# Reading a nanobody interface, replacement by replacement

The target is a Peptidase S24/S26A/S26B/S26C domain-containing protein from Bacillales; the sequence may represent just one domain.

Target sequence: MGKREVAIVGKGFTKDFFDVDAFDCDLHKYPMLCVDKSHSAIIAFELADMGLSQMGLKPGDYLLFSDFCTDSVHNKIILVRMEDRYIIRLAKAISPDTSIVGTPGDIYPSMVLPSENIRIIGVMSGFIKPHDNLEILPGGDL

The binder is a 114-residue nanobody (VHH) with three recognition loops, CDR1 to CDR3, numbered sequentially rather than by an antibody scheme.

Starting binder: QVQLVESGGGLVQAEGSLRLSCLVSGDFSRAYELGWYRQAPGKQREFVARILILERIDYADSVRGRFTISKDNSKKTLYLQMGSLQPEDTAVYYCRLLDDGDYWGQGTQVTVSS

Computed backbone of the complex, before any changes:
Amino acid sequence: MGKREVAIVGKGFTKDFFDVDAFDCDLHKYPMLCVDKSHSAIIAFELADMGLSQMGLKPGDYLLFSDFCTDSVHNKIILVRMEDRYIIRLAKAISPDTSIVGTPGDIYPSMVLPSENIRIIGVMSGFIKPHDNLEILPGGDL
Amino acid sequence: QVQLVESGGGLVQAEGSLRLSCLVSGDFSRAYELGWYRQAPGKQREFVARILILERIDYADSVRGRFTISKDNSKKTLYLQMGSLQPEDTAVYYCRLLDDGDYWGQGTQVTVSS
């Protein structure tokens, strides 16, 4: 199995919604993470706050997201889009009407969002600490 | 290996509508770009519409408001709904998938008569 590259498209935040610059199809403009070709990750963010500290993650760590989850997103770290802005959060309770998203250990307050106003566009599938090997998270922090 | 097959082209009168489809064999869900491009006779291939990663959508100015790009992950199909078609929209339309590689379909002809 070969290797593939996953773009680091900027800093990602768990505290508040953040912007992502328009994605440029010239992939060489972005820093790239090298992963095994079998990994499902499609995009990465550099974590920029302490909201995932209960998982041992800190600012500067790279978070990898896939656009696919075969299981429920319950208790997984998800990438949420609302009105062209994004936030990285723990999926605490997702229903057809109401989505409750938080942070592990409630580092930042949970948000209650109308499910019709958001899209879950990714599930965290792994992380890389700058001095460690790639790790794949098949369901959040475990 | 990724293969792309366009369909839905044809002859239509001005102000008419067509929907193009692009069936993708292979890994549809990892694309950085799923897009539509077109090439009129004697011209270079030009951008029409694309869905980027994070589900951002771009349109060329010439088609904004008239064309709508969409996808269906379960059917591995990219769509282009074309409305208010004009003779200048006449071209071969190609779908594109950009991931580690850059893949193009064979194209489908759209002809808009006045």
């Amino acid at each position: 199995m070969g290797k593939r590259e996953v773009a680091i498209v900027g800093k990602g935040f768990t505290k508040d919604f953040f912007d992502v610059d328009a994605f440029d199809c010239d992939l060489h403009k972005y820093p790239m993470l090298c992963v095994d070709k079998s990994h499902s990750a499609i995009i990465a963010f550099e974590l920029a706050d302490m909201g995932l500290s209960q998982m041992g993650l800190k600012p500067g760590d790279y978070l990898l997201f896939s656009d696919f989850c075969t299981d429920s997103v319950h208790n997984k770290i998800i990438l949420v889009r609302m009105e062209d802005r994004y936030i990285i959060r723990l999926a605490k309770a997702i229903s057809p009407d109401t989505s409750i998203v938080g942070t592990p250990g409630d580092i930042y307050p949970s948000m209650v969002l109308p499910s019709e106003n958001i899209r879950i566009i990714g599930v965290m599938s792994g992380f890389i600490k700058p001095h460690d090997n790639l790790e794949i998270l098949p369901g959040g922090d475990l | 290996q990724v293969q792309l097959v366009e369909s839905g082209g044809g002859l239509v009168q001005a102000e008419g509508s067509l929907r193009l489809s692009c069936l993708v064999s292979g890994d549809f869900s990892r694309a950085y770009e799923l897009g539509w491009y077109r090439q009129a006779p004697g011209k270079q291939r030009e951008f029409v519409a694309r869905i980027l990663i994070l589900e951002r959508i771009d349109y060329a100015d010439s088609v904004r408001g008239r064309f709508t790009i969409s996808k269906d992950n379960s059917k591995k199909t990219l769509y282009l709904q074309m409305g208010s078609l004009q003779p200048e929209d006449t071209a071969v339309y190609y779908c594109r998938l950009l991931d580690d590689g850059d893949y193009w379909g064979q194209g489908t002809q759209v002809t808009v008569s006045s």

The target's site spans a loop from Val20 to Cys25, helical Leu27, a loop from Lys37 to Ser40, and strand residues including Ile42, Ile43, Tyr86 and Ile121. Charged residues include Arg4, Asp67, Arg81, Asp84 and Arg119.

All structures and binding effects here are predictions from modelled interfaces, not measurements. Each candidate is built on and compared with the current lead, the best design so far. Initially this is the starting binder, which cannot be placed confidently on the target.

## 1. CDR1 and CDR3

The predicted effect of Arg30→Glu + Leu98→Arg on target binding is unfavorable. One binder charge is reversed and another replaces a hydrophobic side chain. Neither version docks reliably, so contacts cannot explain the result, and the current lead stays.

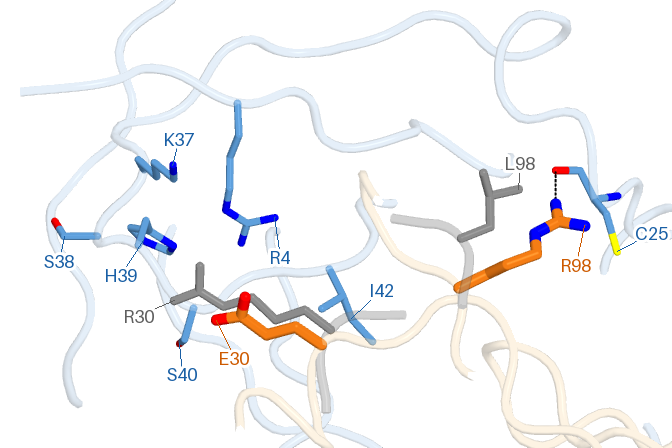
Arg30→Glu + Leu98→Arg near target Arg4, Cys25 and Lys37, with old side chains gray, new ones orange and target residues blue. Dashes in these pictures mark polar contacts in a single prediction; the text goes by what most predictions agree on, which may be fewer bonds.

## 2. CDR2 and CDR3

The Ile53→Trp + Asp100→Arg substitution reduces predicted affinity. The binder gains a bulky aromatic ring and swaps an acid for a base, but its position remains uncertain. Both replacements are dropped.

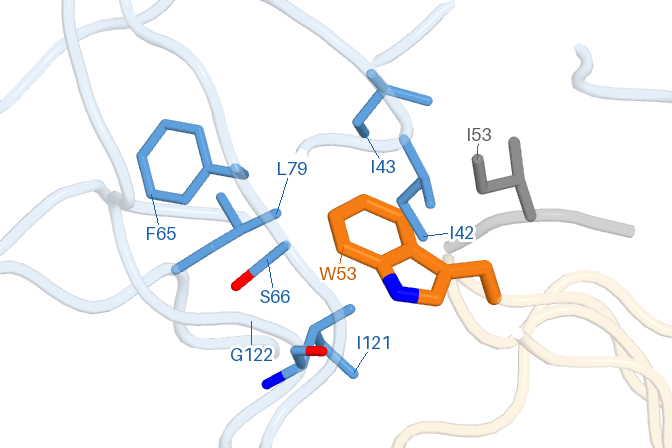
Ile53→Trp with target Ile42, Ile43 and Ile121.

## 3. CDR1 and CDR2

Relative to the current lead, Tyr32→Phe + Leu54→Phe seems to disfavor complex formation in the model. Removing a hydroxyl and adding a ring make the loops more hydrophobic without settling the binder anywhere. The pair is discarded.

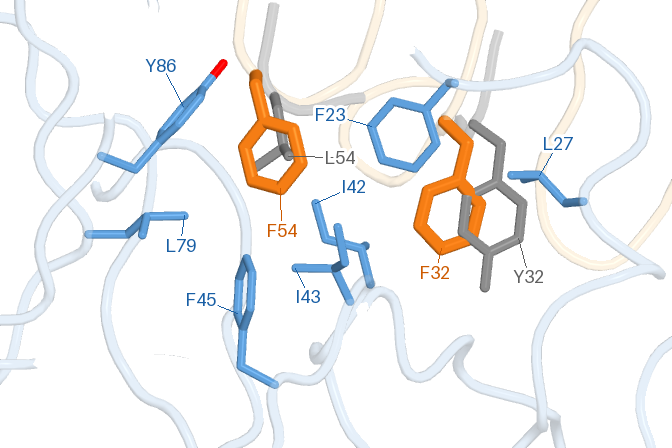
Tyr32→Phe + Leu54→Phe with target Phe23, Leu27 and Tyr86.

## 4. CDR1 and CDR2

The binder is altered by Arg30→Asn + Ile53→Ala, and its predicted grip loosens. Both side chains shrink, giving up a charge and some nonpolar surface. No dependable interface shows whether either loss matters, and the current lead stands.

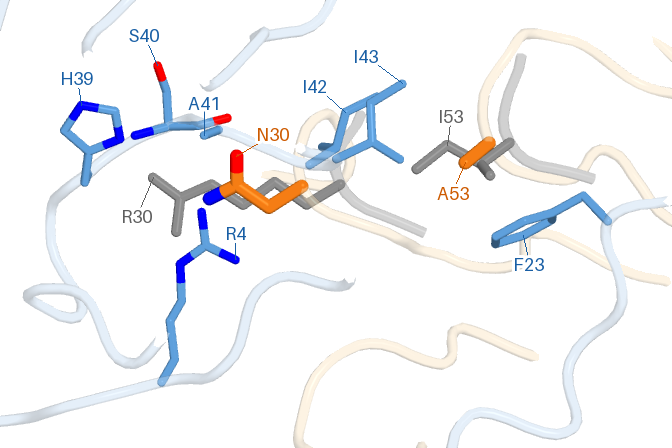
Arg30→Asn + Ile53→Ala with target Arg4, His39 and Ile42.

## 5. CDR2

Following Ile53→Leu + Leu54→Ile, the binder is expected to bind less tightly. The exchange preserves size and hydrophobicity, changing only where the side chains branch. Docking stays unresolved, and the original order is kept.

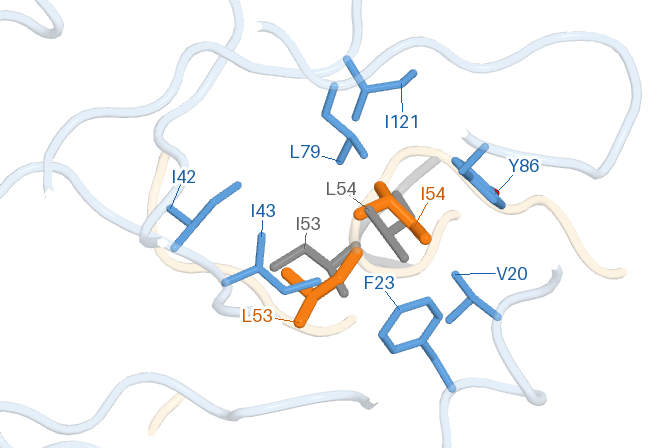
Ile53→Leu + Leu54→Ile with target Val20, Phe23 and Ile43.

## 6. All three loops

Introduced into the binder, Arg30→Tyr + Ile53→Ser + Leu98→Met compromises computed affinity. CDR1 trades charge for a ring, CDR2 becomes more polar, and CDR3 gains a flexible nonpolar chain. No convincing complex forms, and none is retained.

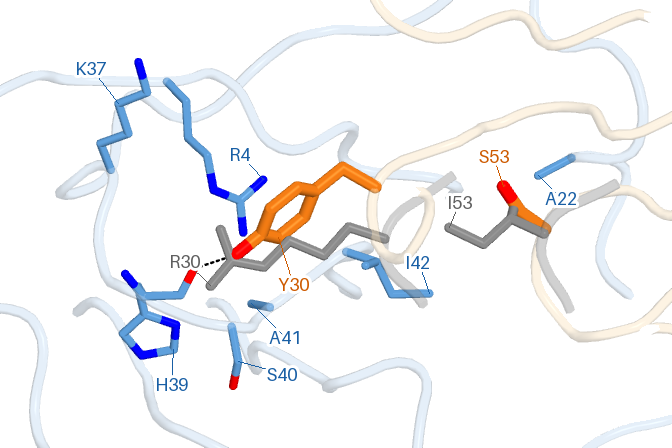
Arg30→Tyr + Ile53→Ser with target Arg4, His39 and Ile42.

## 7. CDR1 and CDR2

For Tyr32→Asn + Arg56→Asn, the binding prediction is unfavorable. Short amides can hydrogen-bond but lack tyrosine's broad face and arginine's reach. With placement still uncertain, the cause is unknown, and the current lead remains.

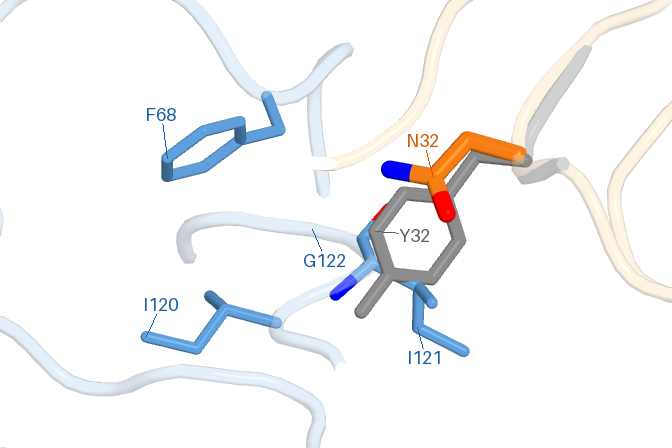
Tyr32→Asn near target Phe68, Ile120 and Ile121, with the old binder laid onto the new pose.

## 8. CDR2

The Arg50→Ser + Arg56→Ser substitution lowers modelled affinity. CDR2 loses two long, positive hydrogen-bond donors, though there are no trustworthy contacts to compare. Both arginines stay.

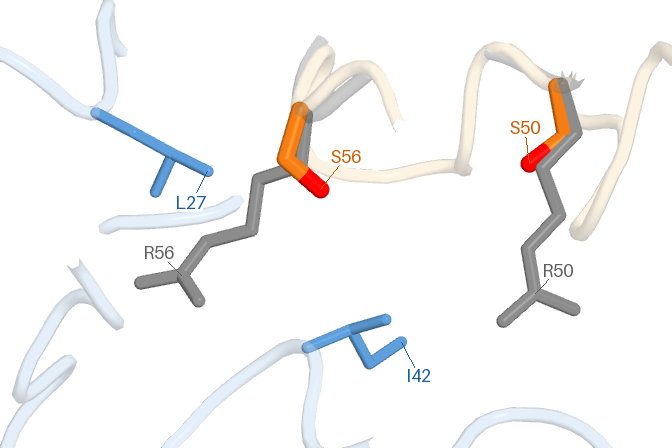
Arg50→Ser + Arg56→Ser near target Leu27 and Ile42, with the old binder superimposed on the new pose.

## 9. CDR1

Against the current lead, Arg30→Glu + Tyr32→Pro is predicted to disfavor complex formation. Glutamate reverses a charge, while proline restricts the backbone. The binder still finds no definite orientation, and the pair is dropped.

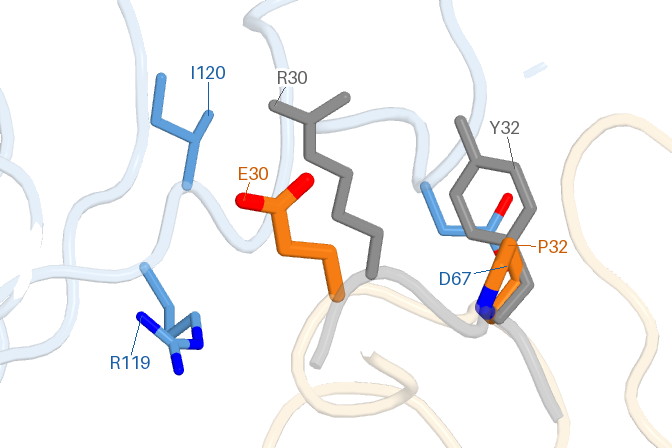
Arg30→Glu + Tyr32→Pro near target Asp67, Arg119 and Ile120, with the old binder overlaid on the new pose.

## 10. CDR2 and CDR3

With Arg50→Gln + Asp100→Val, the binder's computed grip loosens. Net charge is unchanged, but two potential salt-bridge partners disappear. The uncertain docking offers no explanation, and neither replacement is kept.

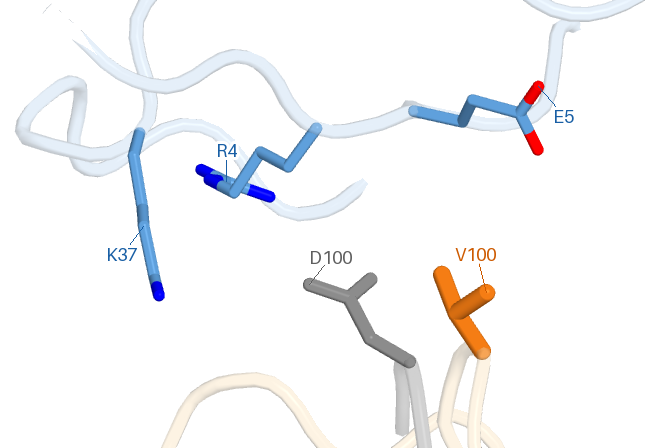
Asp100→Val with target Arg4, Glu5 and Lys37.

## 11. CDR2 and CDR3

Following Ile53→Glu + Leu98→Glu, weaker binding is predicted. Two hydrophobic side chains become acids, which are generally costly to bury without partners. No reliable structure tests that explanation here, and the current lead holds.

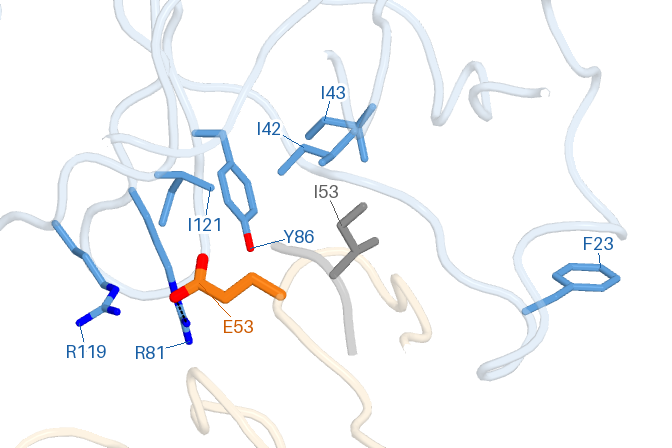
Ile53→Glu with target Ile42, Arg81 and Arg119.

## 12. CDR1 and CDR3

Introducing Tyr32→Met + Asp100→Tyr compromises predicted affinity. CDR1 loses an aromatic ring, and CDR3 gains one in place of an acid. The binding mode remains undefined, and the candidate is set aside.

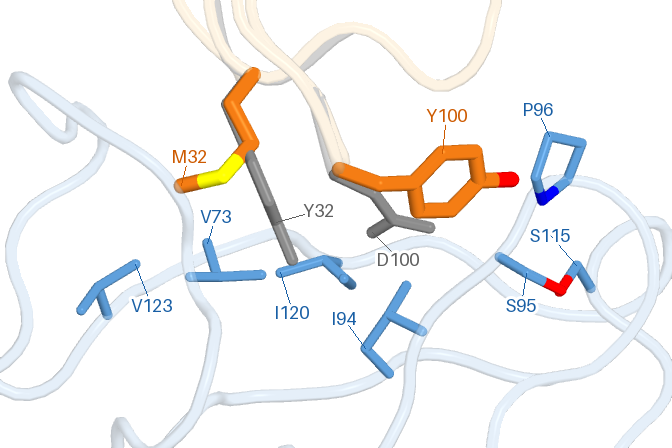
Tyr32→Met + Asp100→Tyr near target Val73, Ile94 and Pro96, with the old binder laid onto the new pose.

## 13. CDR1 and CDR2

For Tyr32→Asn + Arg56→Phe, the computed effect on binding is unfavorable. As in candidate 7, binder position 32 becomes a small amide, now paired with a nonpolar ring at 56. Again no credible complex emerges, and the current lead stays.

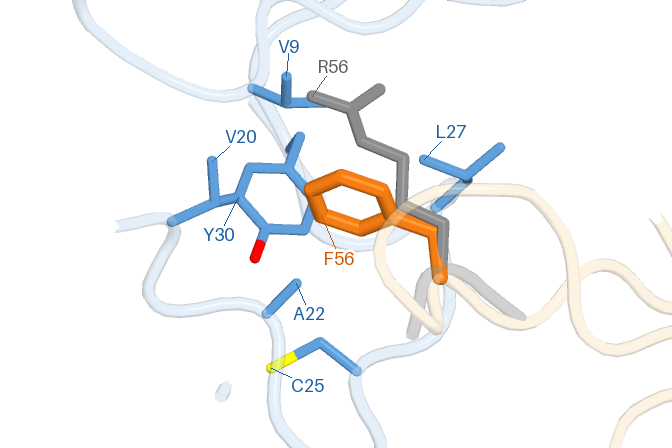
Arg56→Phe near target Val20, Ala22 and Cys25, with the old binder overlaid on the new pose.

## 14. CDR2

The Leu52→Ser + Ile53→Phe + Asp58→Lys substitution enhances predicted affinity. The binder now takes up a defined position. Its Phe53 rests against target Ile42, Ile43, Ser66, Asp67 and Ile121, while its Ser52 and Lys58 make no consistent contact.

A flat, nonpolar ring suits a patch with three isoleucines, so Phe53 plausibly anchors the complex. However, the other replacements could shape the loop or alter its electrostatics, and none is tested alone. Nor does candidate 2 rule out tryptophan at 53, since it also changes Asp100. All three replacements enter the current lead.

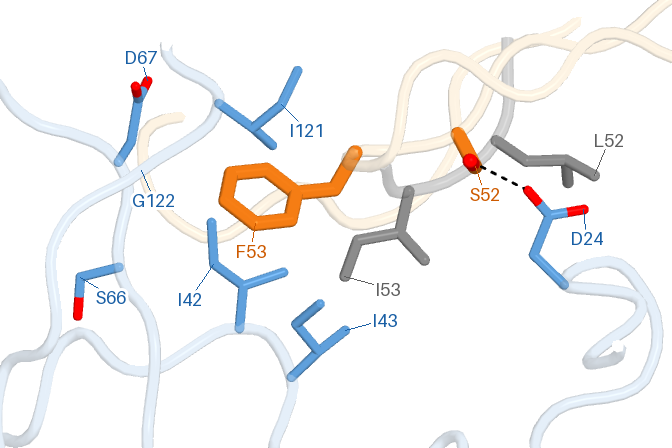
Leu52→Ser + Ile53→Phe with target Ile42, Ile43, Ser66, Asp67 and Ile121.

## 15. CDR1 and CDR3

Relative to the current lead, Glu33→Gly + Leu98→Gln strongly favors complex formation in the model. Binder Glu33 lies against target Cys25, whereas Gly33 only grazes it. Gln98 also brushes Cys25, where Leu98 has no lasting target contact.

The larger gains come at unchanged binder residues. Arg30 now packs against target Arg4, Tyr32 meets Cys25, and Arg50 hydrogen-bonds to the backbone of Asp24. Removing the glutamate may let the binder settle closer to this acidic target loop, and glutamine offers a polar group suited to exposed backbone. Their contributions cannot be separated, and both are carried forward.

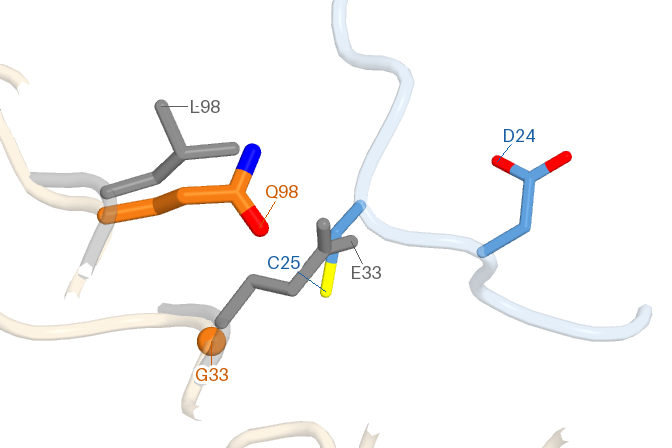
Glu33→Gly + Leu98→Gln with target Asp24 and Cys25.

## 16. CDR1 and CDR3

The binder is altered by Phe28→Met + Gly101→Asp, and its predicted grip tightens. Neither position touches the target consistently, before or after, so direct contacts do not explain the gain. An effect on loop shape or overall charge is possible but unproven. Both replacements join the current lead.

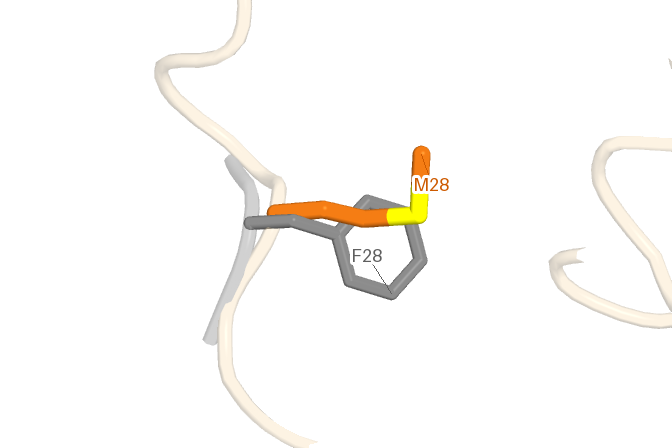
Phe28→Met, with no target residue close enough to be drawn.

## 17. CDR1 and CDR3

Following Tyr32→Lys + Asp99→Ser, the binder is expected to bind less tightly. Its Tyr32 covers target Cys25 and Leu27, whereas Lys32 leaves both for Ile42. Binder position 99 has no steady contact in either form.

Elsewhere, binder Arg50 gains a salt bridge to target Asp24 but loses its hydrogen bond to the Phe23 backbone, and binder Gln98 gains packing against Cys25. A new salt bridge thus does not guarantee a better prediction. A thin, charged lysine probably covers this nonpolar spot less well than a ring, although Ser99 may contribute. The current lead is kept.

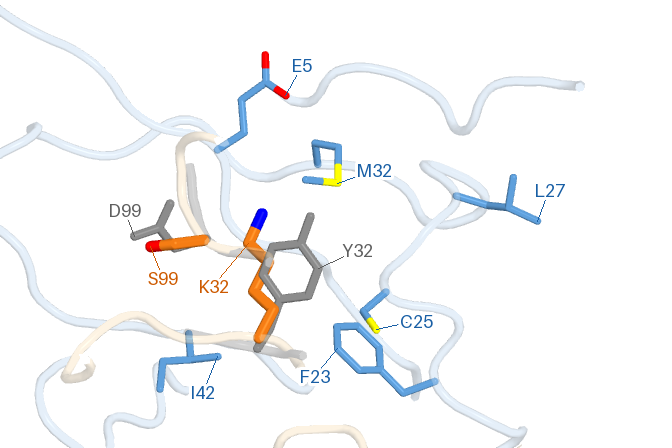
Tyr32→Lys + Asp99→Ser with target Cys25, Leu27 and Ile42.

## 18. CDR1 and CDR3

Introduced into the binder, Tyr32→Lys + Gln98→Lys compromises modelled affinity. Lys32 keeps tyrosine's contact with target Leu27 and adds Ile42, but loses Cys25. Binder Gln98, which in the current lead hydrogen-bonds to the Cys25 backbone, gives way to a lysine that merely packs there. Binder Leu54 also loses target Val20.

Both Lys32 candidates give up the contact between position 32 and Cys25, suggesting that it matters, though neither isolates the replacement. The current lead is retained.

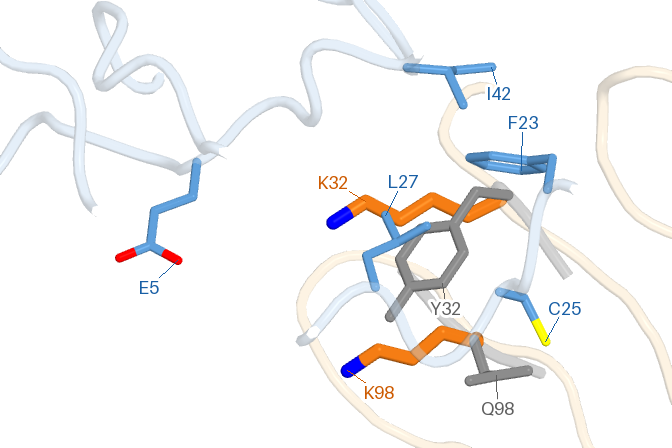
Tyr32→Lys + Gln98→Lys with target Cys25, Leu27 and Ile42.

## What this target wants from a binder

The best design is candidate 16, combining Phe28→Met + Glu33→Gly + Leu52→Ser + Ile53→Phe + Asp58→Lys + Leu98→Gln + Gly101→Asp. It is predicted to bind far better than the start, with moderate confidence in the interface.

Final binder: QVQLVESGGGLVQAEGSLRLSCLVSGDMSRAYGLGWYRQAPGKQREFVARISFLERIKYADSVRGRFTISKDNSKKTLYLQMGSLQPEDTAVYYCRLQDDDDYWGQGTQVTVSS

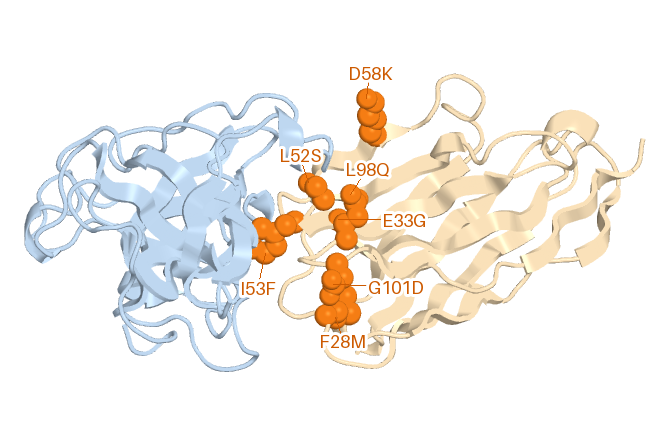
The final complex, with the target pale blue, the binder pale orange and side chains that differ from the start as orange spheres.

The predictions favor a hydrophobic center in CDR2: a ring at binder position 53 over target Ile42, Ile43 and Ile121, and leucine at 54 against Val20, Phe23, Ile43 and Tyr86. Small Ser52 fits beside target Phe23. In CDR1, they favor tyrosine at 32 over target Cys25 and Leu27, with glycine next to it at 33.

Around this center, they favor polar side chains that reach exposed target backbone. Binder Arg50 hydrogen-bonds to the backbone of Phe23 and Asp24, Gln98 to that of Cys25, and Arg56 to that of Val20 and Asp84, as well as to Tyr86. Binder Arg30 bonds to the Lys37 and His39 backbone, despite the nearby like charge of target Arg4. Acids suit the target's arginines: binder Glu55 forms a salt bridge with Arg119, and Asp100 with Arg4.

The predictions argue against lysine at binder position 32 and, more tentatively, against lysine at 98 or a bulky acid at 33. Because every candidate changes several residues, these preferences are inferences, best applied in the combinations modelled here.